User: What chemical problem does the pentatricopeptide repeat-containing protein from Ceratopteris richardii pose for a binder?

Its sequence is: MLTVCADHGKKSELKRLWSCVQSSNKVSVCTYGVMMESLGKFGSIEEAEDLASKAERKRGRLIARVFNALLNVYVSHGRMEAVEELMLRIMKPTAVTYKHLISGYLKMGELDKALEHLRTARESFNI

The starting 79-residue minibinder is: DDLREALKKLSLEELEEFSPLAKDIAEAMLKEFVDEVEEAKDDKDDDGDDVFEVYIEFIKEMFEWLEIVEEAIKEKKKR

Structure prediction before any mutation:
């Protein structure tokens, strides 16, 4: 019962919010990120993923920002396996990308993994 | 707070490894922030302030990590 209510109530409200944003005829890079985090917060990671796919039609800079937002959604939900898979798909991880990854592992108490990724980030930045 | 506690639980050896790595990432984030500012000057995006606020928040968080790590190192070395 709670799951059904959450699914229907949250999805309907999320779709209404997204429709309002689109009807404004103004969808910025920041708007995609905010909507993705909102969709993830309400428990619909799949809709955040769908929004990321729609945003991929934008230029490369938008794609990087969108991937970072999706990463944050996964981290917020403890979906670290999905985070690892997303990292493999990103052609050029940014410092913000690694910051989200490391923060997620630290918050989950996975200190070894956080340090491993910190070392990987340093190698990527040739530091 | 959760992050502060997690960082404080690291050993001295782990903290000394973490500190320079975190500093390097913070510097990289500052470079990325500068690049974002320069791109926004050519882009009339109404949500540009939200992007800058997000970057500033992340940068502040990284400096907080560094402060926590420095305090923990200092405390563990005092013994």
């Amino acid at each position: 019962m709670l799951t059904v209510c959450a699914d229907h109530g949250k999805k309907s409200e999320l779709k209404r919010l997204w429709s309002c944003v689109q009807s404004s005829n103004k969808v910025s890079v920041c708007t995609y990120g905010v909507m993705m985090e909102s969709l993830g917060k309400f428990g619909s990671i799949e809709e955040a993923e769908d929004l990321a796919s729609k945003a991929e039609r934008k230029r490369g800079r938008l794609i990087a920002r969108v991937f970072n937002a999706l990463l944050n959604v996964y981290v917020s939900h403890g979906r670290m396996e999905a985070v690892e898979e997303l990292m493999l798909r990103i052609m050029k991880p940014t410092a913000v990308t690694y910051k989200h990854l490391i923060s997620g592992y630290l918050k989950m108490g996975e200190l070894d993994k956080a340090l491993e990724h910190l070392r990987t980030a340093r190698e990527s930045f040739n530091i | 707070d959760d992050l502060r506690e997690a960082l404080k639980k690291l050993s001295l050896e782990e903290l000394e490894e973490f500190s320079p790595l975190a500093k390097d990432i913070a510097e990289a984030m500052l470079k990325e922030f500068v690049d974002e500012v320069e791109e926004a000057k050519d882009d009339k995006d109404d949500d540009g302030d939200d992007v800058f606020e997000v970057y500033i928040e992340f940068i502040k968080e990284m400096f907080e990590w560094l402060e926590i790590v420095e305090e923990a190192i200092k405390e563990k070395k005092k013994r």

Advisor: The target's helices mix greasy side chains with lysines and arginines, so a binder must bury nonpolar surface without stranding charges. All structures and binding effects here are a model's informed guesses, not measurements.

User: The starting binder has no reliable pose, so its contacts are unknown. Does E17A, in its second helix, reduce affinity?

Advisor: Yes, predicted affinity drops. The variant also lacks a reliable pose, so contacts cannot explain why.

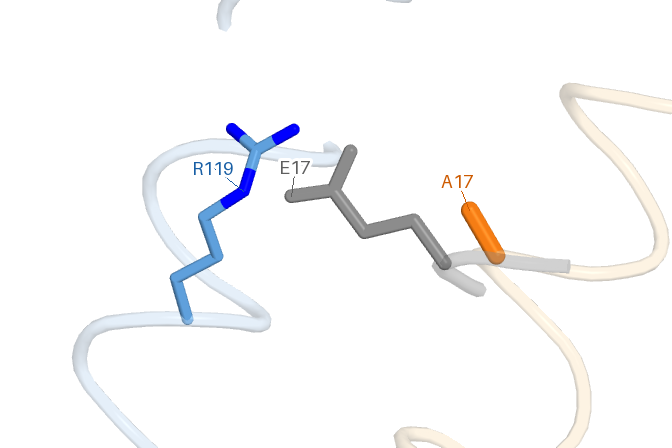
E17A near target R119, with the old side chain gray, the new one orange and target residues blue. The close-ups each come from a single predicted structure, whose polar contacts are dashed; the text follows the consensus of the predictions, so the two can differ.

User: Claim: combining F18M in helix 2, D47A in a loop and Y55V in helix 3 makes a better binder. Agree?

Advisor: Disagree; it is predicted to bind worse. Two aromatic rings and a charge go together, with no pose to separate their effects.

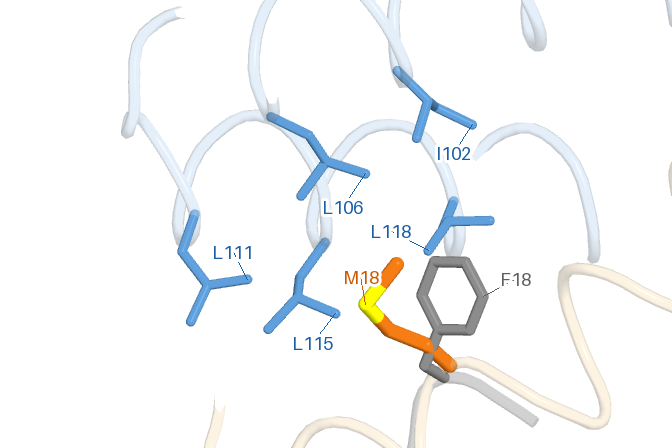
F18M with target I102, L106, L115 and L118.

User: Should I expect I25L, in helix 2, to change binding?

Advisor: Yes, for the better in the model, making this the best design so far. A credible pose appears, with L25 against target A95, K99 and L118. Leucine branches farther from the backbone than isoleucine, which probably suits both the helix and this patch.

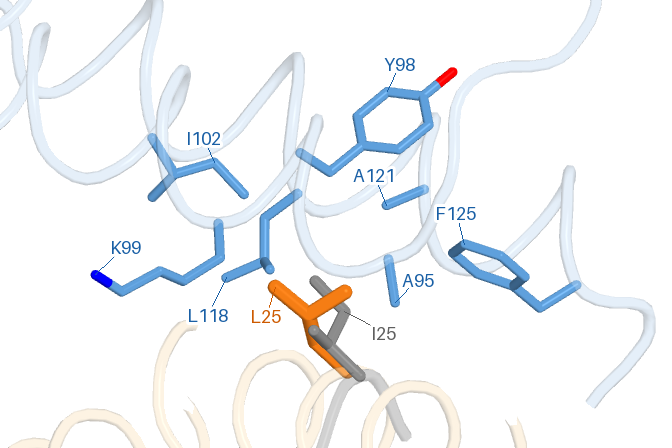
I25L among target A95, K99, L118 and F125.

User: Binder E17 now forms a salt bridge with target R119. Does E17D reduce affinity?

Advisor: No, predicted affinity is about the same, and E17 stays. The shorter aspartate loses the bridge and only grazes target L115, while binder E14 gains target L111. The bridge seems dispensable, or its loss is offset.

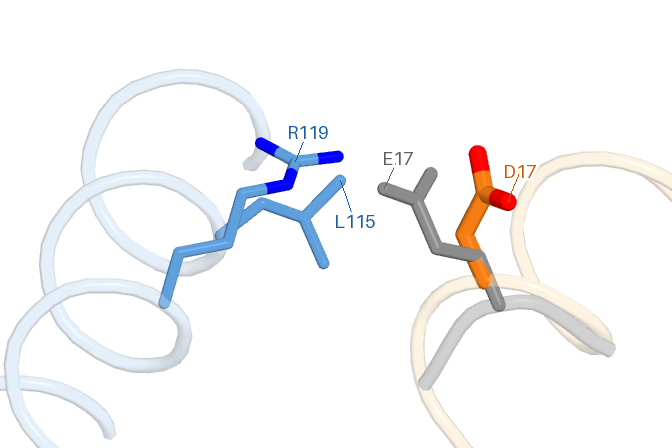
E17D with target L115 and R119.

User: Binder E61, in helix 3, lies against target K99 and pairs with its charge. Claim: E61M binds better.

Advisor: Disagree; predicted binding is far worse, with no dependable pose. Methionine could cover the lysine's carbon chain but cannot balance its charge, which is probably what matters.

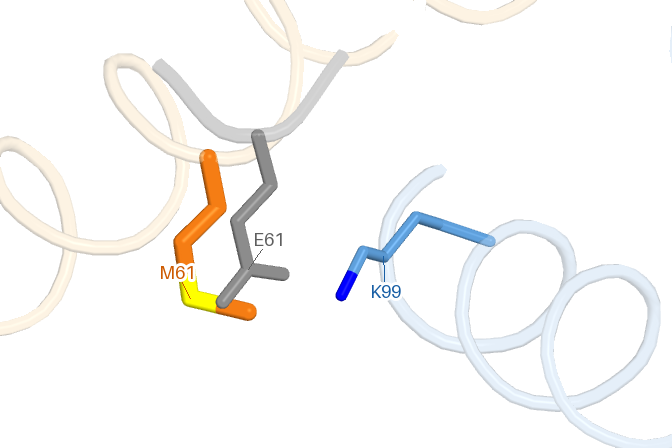
E61M overlaid on the earlier pose beside target K99.

User: Binder L3, in helix 1, touches target L106. In helix 2, M29 meets target A95 and K99, while E32 touches target T94 and A95 and hydrogen-bonds to the A95 backbone. Will L3F, M29K and E32G leave binding intact?

Advisor: No, the prediction is much worse and the pose is lost. Lysine may repel target K99, and glycine gives up the side-chain hydrogen bond, but no mutation is isolated.

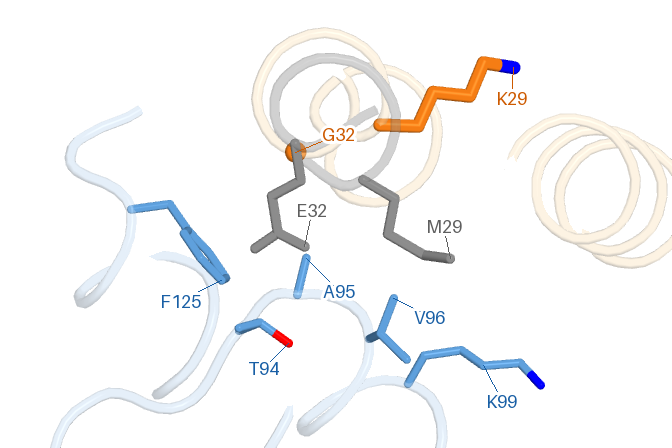
M29K and E32G overlaid on the earlier pose near target T94, A95 and K99.

User: Binder D50, in a loop, touches target C30. Does D50P with M29V and E32K reduce affinity?

Advisor: Yes, sharply in the model, again without a trustworthy pose. Reversing the charge at 32 is one suspect, though the shorter valine or rigid proline could contribute.

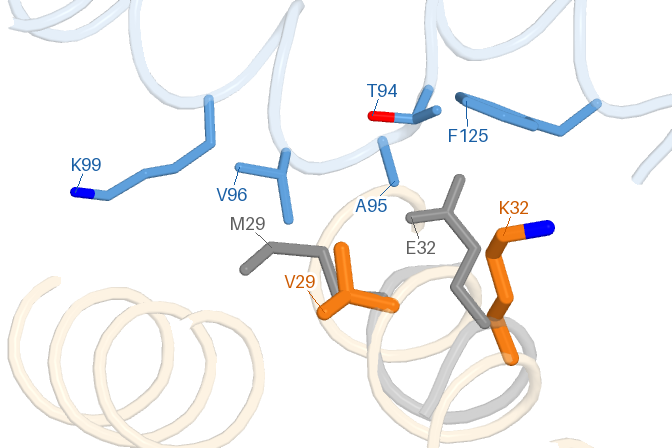
E32K and M29V overlaid on the earlier pose near target T94, A95 and K99.

User: Binder A6 touches target L106, D24 touches target I127, and D50 touches target C30; V54 has no steady partner. Claim: A6I, D24I, D50R and V54E together bind better.

Advisor: Agree, by prediction, and all four carry forward. I6 adds target K107, I24 shifts to target R122, and R50 keeps C30 while hydrogen-bonding to target T3. E54 bridges to target R65, despite the like charge of target E37 nearby. Binder L7 and W65 lose target L106, while other contacts form. Added nonpolar packing and polar pairing may both help, but the credit is shared.

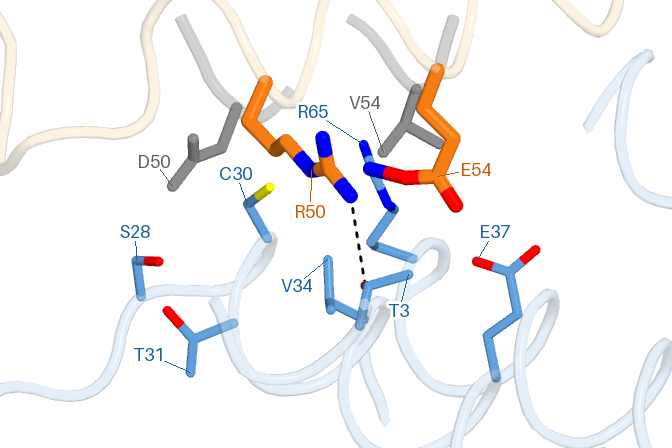
D50R and V54E with target T3, C30, E37 and R65.

User: Binder V51, in the loop, rests on target C30 and R65. Will V51S change binding?

Advisor: Predicted binding stays about level, so valine remains. Serine keeps only C30, suggesting that the R65 contact contributes little.

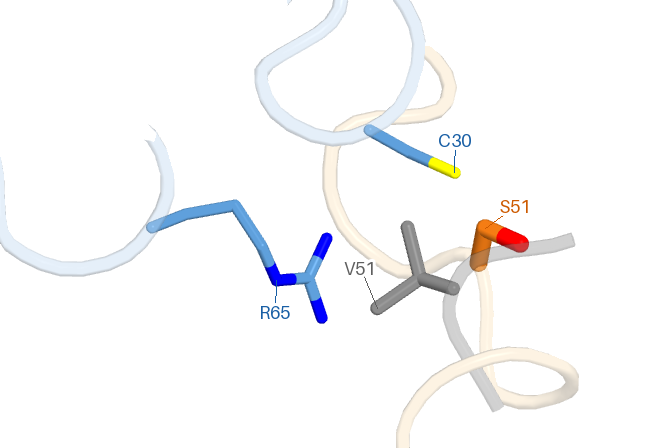
V51S with target C30 and R65.

User: Binder A28 touches target F125, E32 holds the target A95 backbone, and W65 covers target K99, I102 and S103; D45 has no lasting contact. Do A28M, E32L, D45E and W65Y reduce affinity?

Advisor: Yes, predicted affinity falls steeply and the pose becomes uncertain. Leucine's side chain cannot hydrogen-bond, methionine may crowd F125, and tyrosine offers less surface than tryptophan. Any could be responsible.

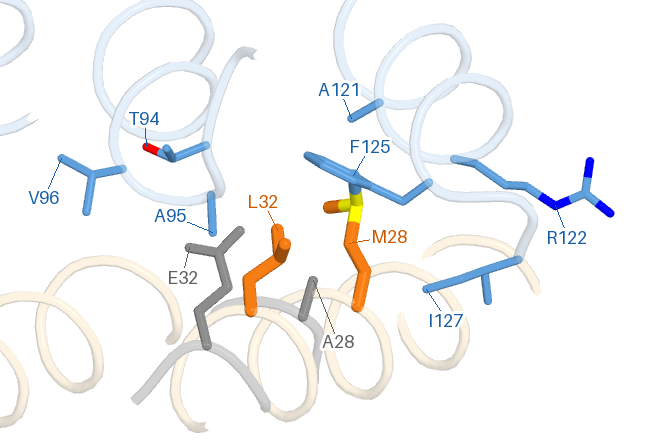
E32L and A28M with target T94, A95 and F125.

User: Binder D46, in the loop, has no steady partner. Claim: D46E binds better.

Advisor: Disagree; it is predicted to be about equal and is not kept. Glutamate finds no partner either, presumably explaining the tie, although binder E27 loses target I127.

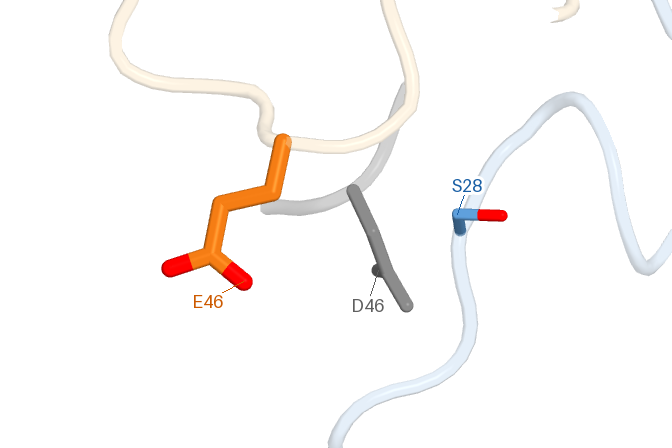
D46E near target S28.

User: Binder M29 lies on target A95 and K99. Should I expect M29L to change binding?

Advisor: Yes, the model favors it, and it becomes the best design so far. L29 meets target A95 and V96; binder W65 regains target L106, while L3 loses target S103. Leucine may fit this nonpolar spot with less flexibility to give up. The earlier lysine and valine came with other mutations, so they are not clean comparisons.

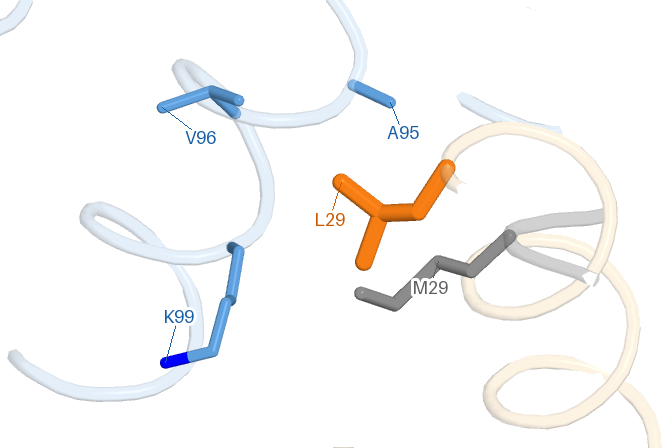
M29L with target A95, V96 and K99.

User: Binder L3 touches target L106 and K107, and F18 sits on target L106, L115 and L118. Binder E36 bridges to target R61, and E39 to target R57 and R61. Do L3V, F18D, E36N and E39D reduce affinity?

Advisor: Yes, the computed loss is large, and no reliable pose remains. Putting a charge among three leucines is a likely cause, though disrupted salt bridges could also matter.

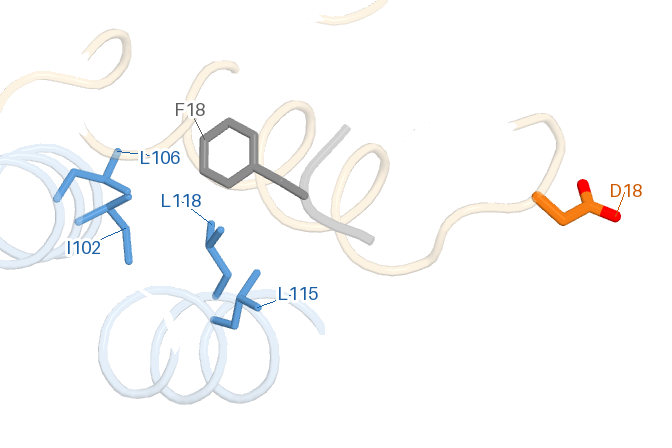
F18D overlaid on the earlier pose among target L106, L115 and L118.

User: Binder L21 contacts target L118, R119 and R122; L25 contacts target A95, Y98, K99, L118 and F125; E61 pairs with target K99. Claim: L21V, L25Y and E61Q improve binding.

Advisor: Disagree; they are predicted to bind far worse, with no settled pose. Valine may fall short, tyrosine may overfill its pocket, and glutamine lacks the charge, as methionine did. Their effects cannot be separated.

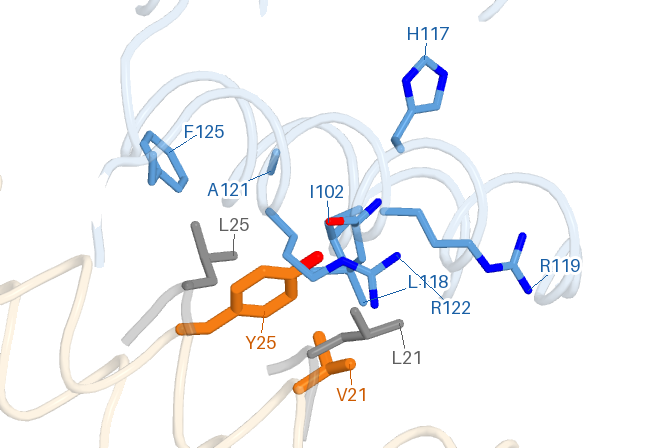
L25Y and L21V overlaid on the earlier pose near target L118, R122 and F125.

User: Binder E32 still touches target T94 and hydrogen-bonds to the A95 backbone. Will E32H alone leave binding intact?

Advisor: No, predicted binding is much weaker. Histidine touches target F125 instead, abandoning both partners. Glutamate's reach and charge probably suit the exposed backbone NH groups at the start of that target helix, consistent with the losses in every other variant that replaces it.

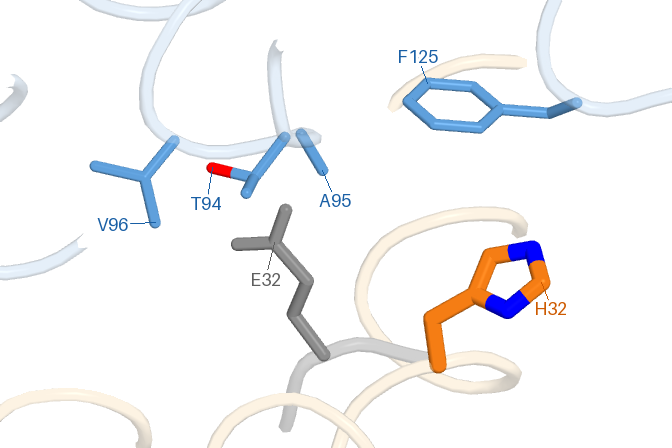
E32H with target T94, A95 and F125.

User: Binder D1 has no steady contact, V51 now only brushes target R65, and M62, in helix 3, lies on target K99. Do D1S, V51S and M62V reduce affinity?

Advisor: No, predicted affinity rises, and all three are kept. Neither serine holds a steady contact, and V62 just grazes K99. Binder I6 trades target K107 for G109 and L111, E14 leaves target L111 and nears the like-charged D112, and L25 loses target Y98. These contacts do not clearly explain the gain. V51S alone was neutral earlier, which hints at the other two.

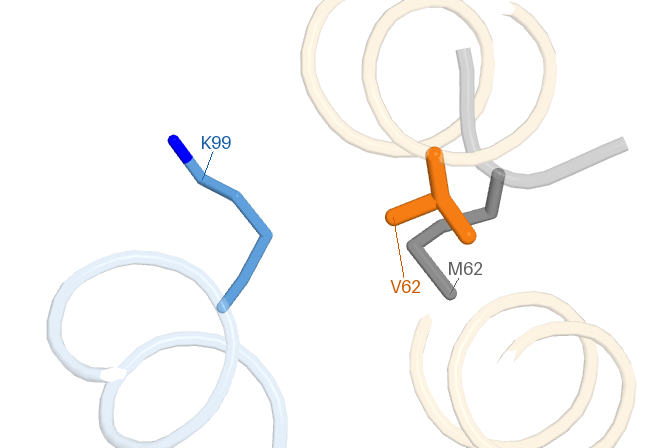
M62V beside target K99.

User: Which design is best overall?

Advisor: This latest one, with a confident modelled interface and far better predicted binding than the start: SDLREILKKLSLEELEEFSPLAKILAEALLKEFVDEVEEAKDDKDDDGDRSFEEYIEFIKEVFEWLEIVEEAIKEKKKR

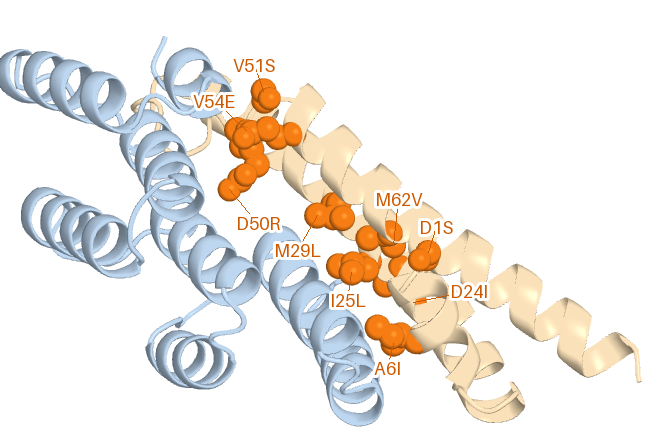
The final complex, with the target pale blue, the binder pale orange and the changed side chains as orange spheres.

User: What does this target want from a binder?

Advisor: The predictions favor a nonpolar stripe along binder helix 2, with F18, L21, L25 and L29 covering target L106, L115, L118, A95 and V96. Leucine at 25 and 29 has the most direct support. From helix 3, F58 and W65 add aromatic packing around target K99.

They also favor two glutamates on the binder: E32 at target T94 and the A95 backbone, and E61 against target K99. Binder E54 pairing with target R65 may help, while positions 46 and 51 tolerate the changes tried. Avoid replacing E32 or neutralizing E61 and, on weaker evidence from combined mutations, putting charges into the nonpolar stripe or extra bulk at 25.